# Side-chain requirements of a nanobody against a phage T4 protein

A protein surface that mixes carboxylates with aliphatic and aromatic side chains poses a double problem: a binder must cover the nonpolar groups while compensating any charges it takes out of water. Such a site, formed from helices, strands and loops, was examined on the uncharacterized 17.5 kDa protein of the tk-vs intergenic region of Enterobacteria phage T4.

Target sequence: MIVKYIKGDIVALFAEGKNIAHGCNCFHTMGSGVAGQLTKAFPKILEADKLQTEWGDVTKLGSYSVYEKYFRTHKAYCFNLYTQFQPGPNFEYSALMNCMLELNEFGENKLIKPTIYMPRIGAGIGKGNWDIIEGILDTYSSKLEIVIVDWEPLL

Starting nanobody: QLQLVESGGGLVQAGGSMRLSCAASGTILRFVVGWHRQAPGKQRELVAKIRNEYTSYDDSVKGRFTISRDNTKNTVYLQMNSLKVEDTAVYYCAAYRVPDPDKYYWGQGTQVTVSS

Structure prediction before any mutation:
């Protein structure tokens, strides 16, 4: 379930060892928006996309690839959620719902509900309606704590 | 360990129809499940695949074949219409989460023979 909205920087949160998720297309492109910022800082996020999925494969919609980053005492996850087929304004609500069913199963296998930080997935470049997206995130996440991160530069 | 069992193959006249079934020993909910075929003297080729509501087809079967699934039965179907002699092959069911052929689960195959 969505537990709060914060101002912050999702790249910094992942660098601190927080779990994150972001929306992706199916063509191994992460050049702009949140995905562009993440892959500039952590090239292994795009590497995970390329190693775990095929370029242009429509059947990866509604699934994810994952980069596991190791910290001294734990590991943190970056989930690449396949929420649109093509780049650009092509967000698909059903793809997000299926991604969340998979991600909720990840949470179901944990002793403590994982906290996952994410931007307003689908509402930016993807041109999705945030009110609908928020409802999907909240409805299909009973085994997760979701924190929505609205960008604000660090001091 | 996931096991796959194909059924529904046999002899059919050209222009006819046939439905193949792939029954899985466990959940296939998050798997890509695909039908592959291998004709005599040919390499095995992907025919169709499905994950969730998303489907993909080889151009040679598009419009004639339909892949579908029943998640309550852990079963994937291939409906084959307007069959041609060149559709004659052994049809294999395969399932994976990662697109690494060494990590695919394969069925044993079912023969489809299309007579003229």
């Amino acid at each position: 379930m969505i537990v709060k909205y914060i101002k912050g920087d999702i790249v910094a949160l992942f660098a601190e060892g927080k779990n994150i998720a972001h929306g992706c297309n199916c063509f191994h492109t992460m050049g702009s928006g949140v995905a562009g910022q993440l892959t500039k800082a952590f090239p292994k996020i795009l590497e995970a996309d390329k190693l775990q999925t095929e370029w242009g494969d429509v059947t990866k919609l509604g699934s994810y690839s994952v980069y596991e980053k190791y910290f001294r005492t734990h590991k943190a996850y970056c989930f690449n959620l396949y929420t649109q087929f093509q780049p650009g304004p092509n967000f698909e609500y059903s793809a997000l719902m299926n991604c969340m069913l998979e991600l909720n199963e990840f949470g179901e296998n944990k002793l403590i509900k994982p906290t996952i930080y994410m931007p307003r997935i689908g509402a930016g470049i993807g041109k999705g309606n945030w009110d609908i997206i928020e409802g999907i995130l909240d409805t299909y996440s009973s085994k997760l704590e979701i924190v929505i991160v609205d960008w604000e530069p660090l001091l | 360990q996931l096991q796959l069992v194909e059924s529904g193959g046999g002899l059919v006249q050209a222009g006819g129809s046939m439905r193949l079934s792939c029954a899985a020993s466990g959940t296939i909910l998050r798997f890509v499940v695909g039908w592959h075929r291998q004709a005599p003297g040919k390499q095995r080729e992907l025919v169709a695949k499905i994950r969730n509501e998303y489907t993909s087809y080889d151009d040679s079967v598009k419009g004639r074949f339909t892949i579908s699934r029943d998640n309550t039965k852990n079963t994937v179907y291939l409906q084959m219409n307007s069959l041609k002699v060149e559709d004659t092959a052994v049809y294999y069911c395969a399932a994976y989460r990662v697109p690494d052929p060494d990590k695919y689960y394969w069925g044993q195959g079912t023969q489809v023979t299309v007579s003229s």

Residues were numbered sequentially along each chain, without an antibody scheme. Each mutant was compared with the best design up to that point, called the reference. All structures and outcomes were model predictions, untested by experiment.

## CDR2 and CDR3 along the target strand

R51S, in CDR2, was predicted to be very harmful. The arginine had rested against target T59 and hydrogen-bonded to target S63. Serine was probably too short to replace it, although the mutant could not be placed reliably.

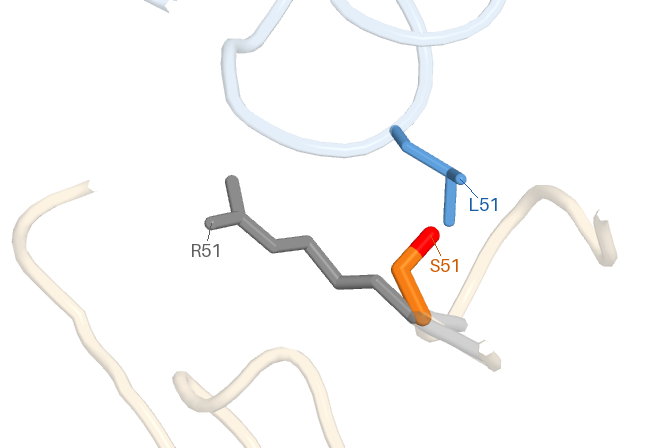
R51S near target L51, with the old binder overlaid on the new pose (old side chain gray, new orange, target residues blue). The close-ups each come from a single predicted structure, whose polar contacts are dashed; only those that persist from model to model count as bonds in the text.

P99R, in CDR3, was disfavored by the calculation. Proline had lain against target Q52, whereas arginine packed and hydrogen-bonded with target Y64 and formed a salt bridge to target E105. Elsewhere the binder gained hydrogen bonds to the target backbone but lost those to S63, E92 and S94. Attractive new contacts thus did not guarantee a net gain.

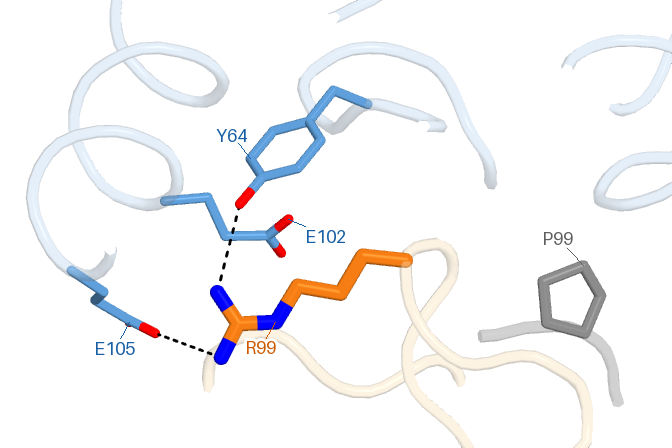
P99R with target Y64, E102 and E105, the old binder overlaid on the new pose.

The CDR2 pair R51S and E53L gave much weaker predicted binding. It removed the side chains that had hydrogen-bonded to target S63 and S94, and no dependable complex emerged. Since R51S alone was already damaging, the effect of E53L could not be judged.

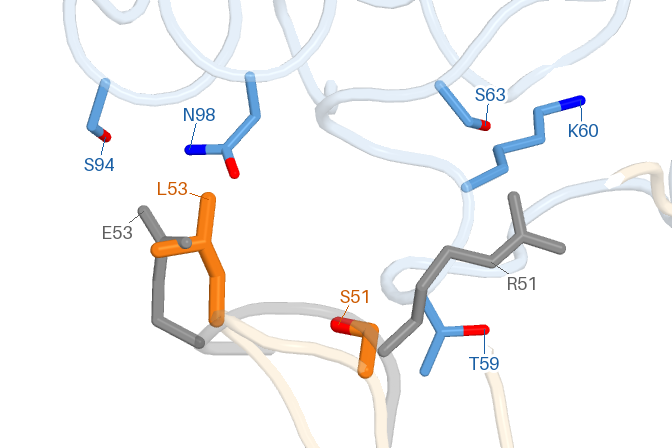
R51S and E53L with target T59, K60, S63, S94 and N98.

P99Y was predicted to be helpful and became the reference. Tyrosine packed against target Y64, and their backbones formed a hydrogen bond; unlike proline, tyrosine has an amide hydrogen available for such pairing. The same hydrogen bonds were lost as with P99R, but binder R51 now bonded to the backbone of target L61 and G62 and formed a salt bridge with target E102. The benefit may therefore have involved both loops.

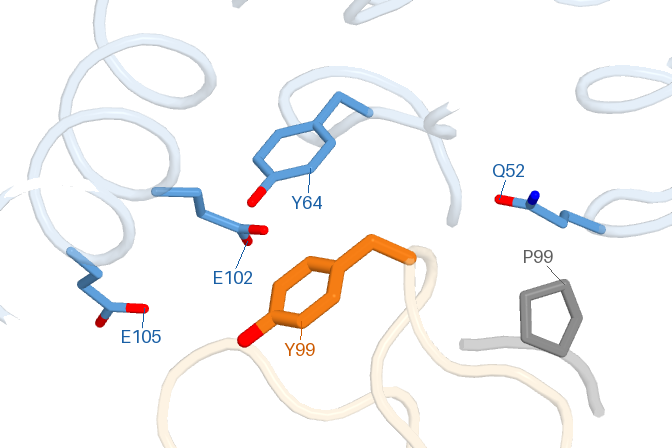
P99Y with target Q52, Y64, E102 and E105, the old binder overlaid on the new pose.

Y99F was slightly favored and was carried forward. Phenylalanine kept both the packing and the backbone bond with target Y64, suggesting that the hydroxyl was dispensable. The contacts did not explain the small gain.

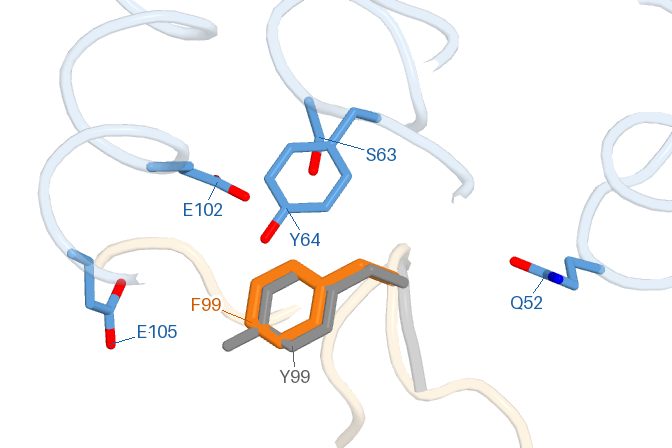
Y99F with target Q52, S63, Y64, E102 and E105.

## The surface from target Q52 to S63

V98E, in CDR3, was expected to hurt greatly. Valine had fitted against target K60 and S63, while glutamate only grazed the surface. Despite new hydrogen bonds from CDR2, binder R51 lost its hold on target T59 and the L61 backbone. A carboxylate is costly to desolvate, and this one found no compensating salt bridge, even with target K60.

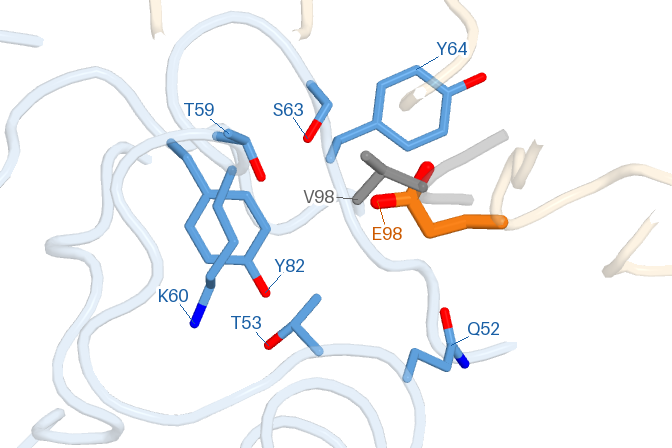
V98E with target Q52, T53, T59, K60, S63, Y64 and Y82.

T55W, in CDR2, was predicted to be harmless but brought no gain and was not kept. Threonine had only skimmed target V58, and the much larger indole merely brushed V58 and T59, consistent with a peripheral position.

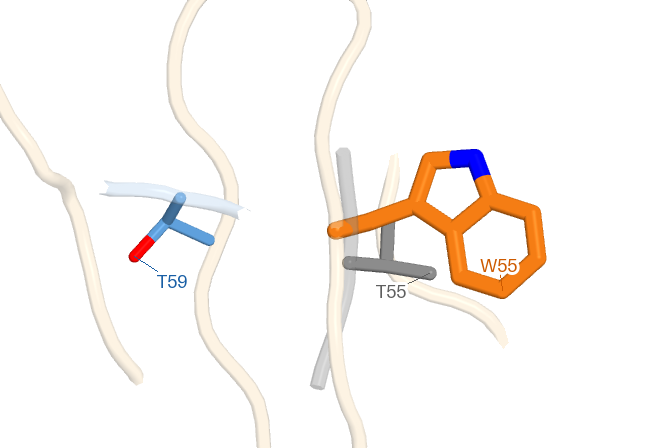
T55W beside target T59.

P101L, in CDR3, was inferior by the score. Both residues lay against target Q52, so the contacts offered no clear explanation; proline may have helped to shape the loop.

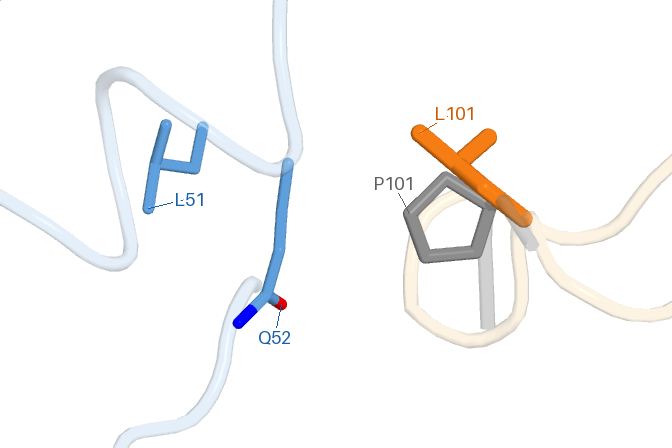
P101L with target L51 and Q52.

V98P was strongly disfavored. The valine that had contacted target K60 and S63 was gone, and the binder's placement became uncertain. Although nonpolar, proline restricts the backbone and may have distorted CDR3.

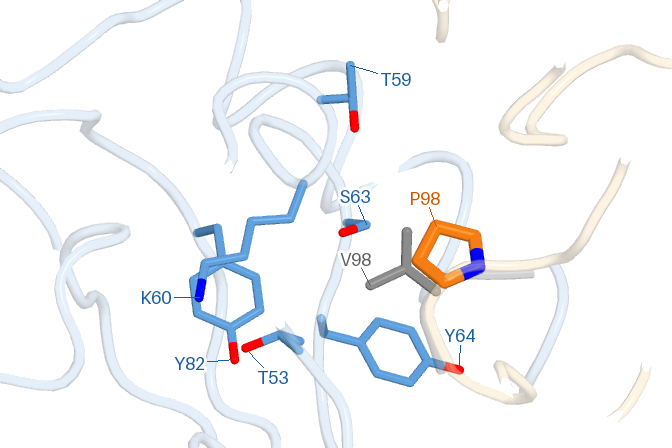
V98P with target T53, T59, K60, S63, Y64 and Y82.

With Y54T, in CDR2, predicted binding was far weaker. Tyrosine had covered target V58, T59 and L61, a largely nonpolar patch that threonine was presumably too small to span. The mutant had no reliably modelled binding mode.

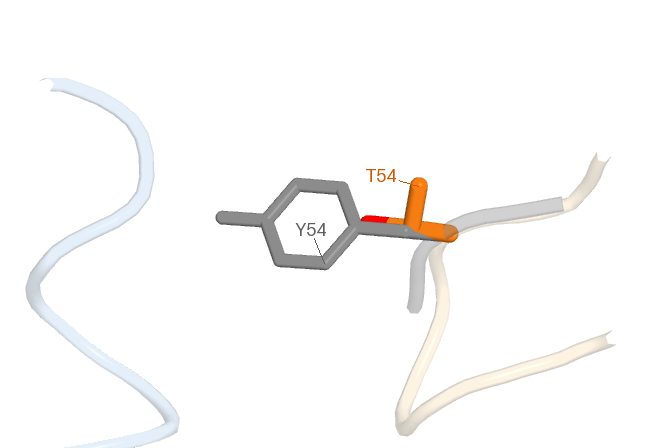
Y54T, the old binder overlaid on the new pose, with no target residue close enough to draw.

## The helix bearing target N98 and the CDR3 flank

The CDR2 mutations N52L and S56A were together superior by the score, and both entered the reference. Leucine settled against target N98, which asparagine had scarcely reached, while alanine made a glancing contact with target T59 where serine had no steady partner. Closer packing was a plausible cause, but neither mutation was tested alone.

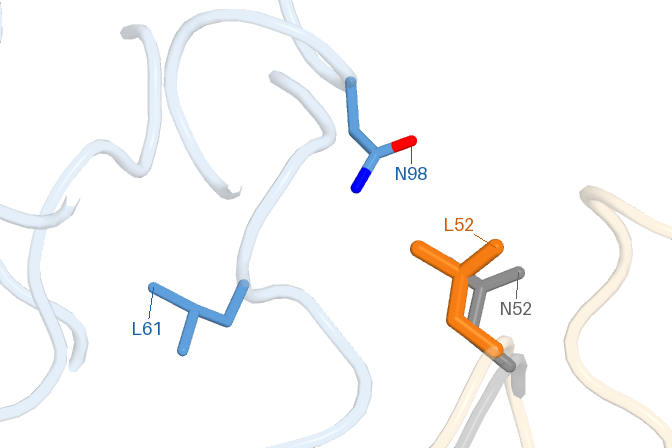
N52L with target L61 and N98.

P101R was neutral in the calculation and was not adopted. Arginine retained the contact with target Q52, packed against target L51 and hydrogen-bonded to its backbone. Binder F99 also regained its backbone bond with target Y64, which the latest reference lacked. These additions may have offset a cost of replacing proline that leucine could not.

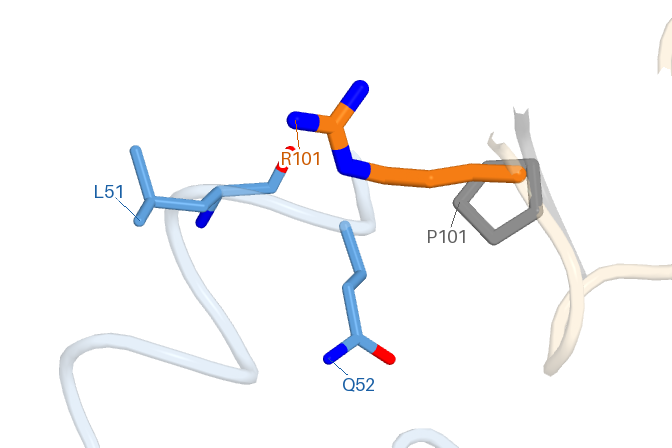
P101R with target L51 and Q52.

R30V, in CDR1, left predicted binding about the same, and the reference stood. Arginine had hydrogen-bonded to target N98 and lain along target L101 and E102, whereas valine hardly reached E102. The arginine's contacts apparently added little net benefit.

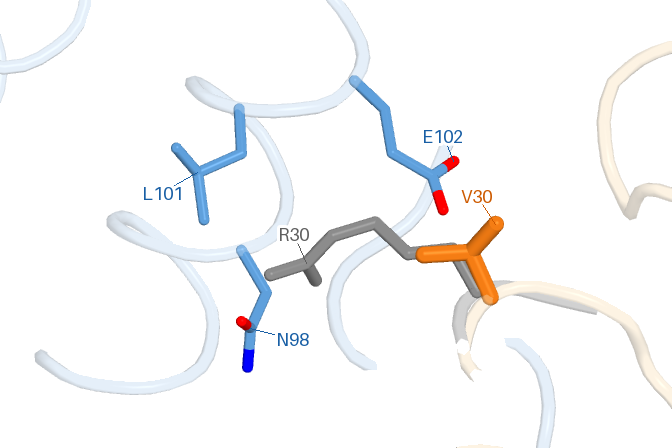
R30V with target N98, L101 and E102.

F99H was expected neither to help nor to hurt and was set aside. The imidazole rested against target Y64 as the phenyl ring had, suggesting that a more polar ring was acceptable.

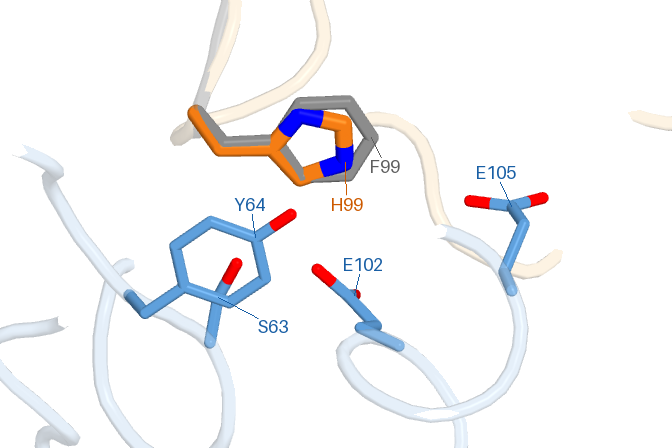
F99H with target S63, Y64, E102 and E105.

F99M was predicted to be harmless, though it did not displace the reference. Methionine packed against target Y64 and E102, so aromaticity seemed unnecessary. Across this position's variants, a sizeable uncharged side chain appeared to matter: arginine had also reached target Y64, yet was disfavored in the starting design.

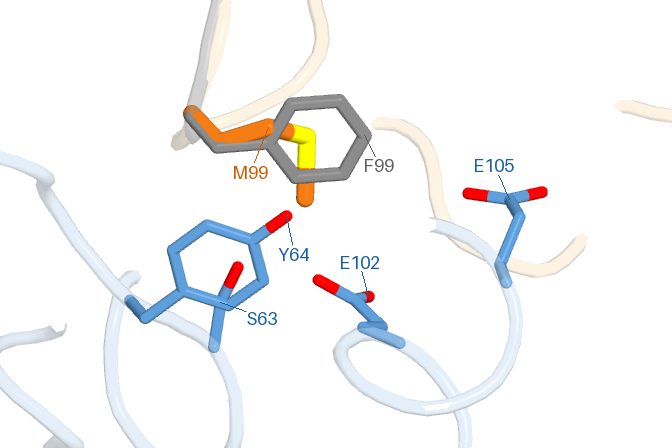
F99M with target S63, Y64, E102 and E105.

## Around target E102 and E105

R30A was level with the reference by the score and was not retained. Alanine gave up the contacts with target N98 and L101 and only brushed E102, while binder F99 gained contacts with target E102 and the Y64 backbone. As with valine, the result implied that this CDR1 position needed neither length nor charge.

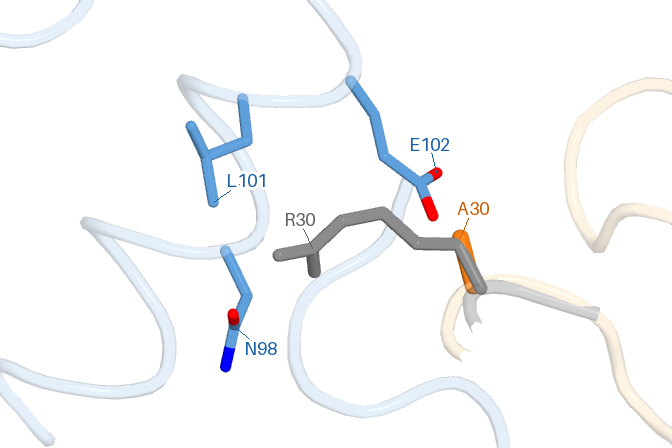
R30A with target N98, L101 and E102.

R97Y, in CDR3, was predicted to be severely harmful. Arginine had formed salt bridges with target E102 and E105, whereas tyrosine offered only a hydrogen bond to E102. Binder Y54 and V98 also lost packing, and a new salt bridge from binder R30 to target E102 did not rescue the design. Charge pairing at position 97 probably helped to seat both loops.

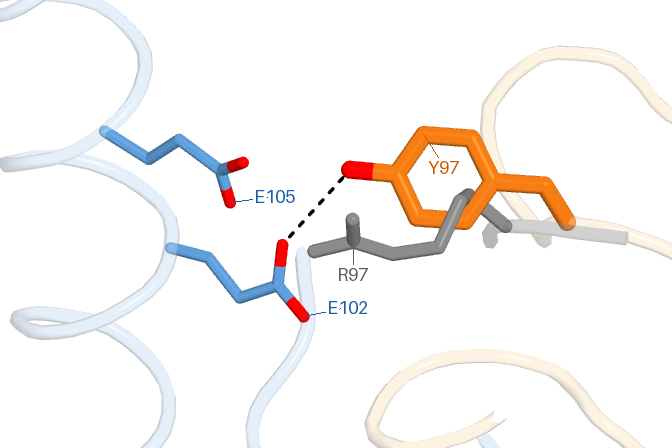
R97Y with target E102 and E105.

## The interface as a whole

The best design carried N52L, S56A and P99F, and its predicted binding was much stronger than that of the starting nanobody. Its interface was modelled with confidence.

Final sequence: QLQLVESGGGLVQAGGSMRLSCAASGTILRFVVGWHRQAPGKQRELVAKIRLEYTAYDDSVKGRFTISRDNTKNTVYLQMNSLKVEDTAVYYCAAYRVFDPDKYYWGQGTQVTVSS

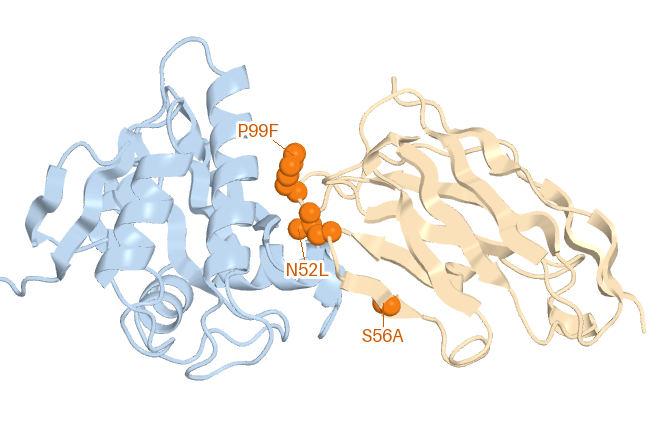
The final complex, with the target pale blue, the binder pale orange and the side chains changed from the start as orange spheres.

The predictions favored a binder that met the target's acidic residues with positive charge: R97 against target E102 and E105, and R51 reaching both target E102 and the backbone of T59, L61 and G62. Binder K49 paired with target D57 but was never varied. Beside these charges, the favored packing came from a broad ring at binder position 54 over target V58, T59 and L61, valine at 98 against target K60 and S63, and a sizeable uncharged residue at 99 against target Y64. Binder L52 and A56 were supported only as a pair.

Binder positions 30 and 55 tolerated the changes tried, and 101 accepted proline or arginine. The calculations argued against shortening binder R51 or Y54, replacing R97 with a neutral ring, or introducing glutamate or proline at 98, arginine at 99 or leucine at 101.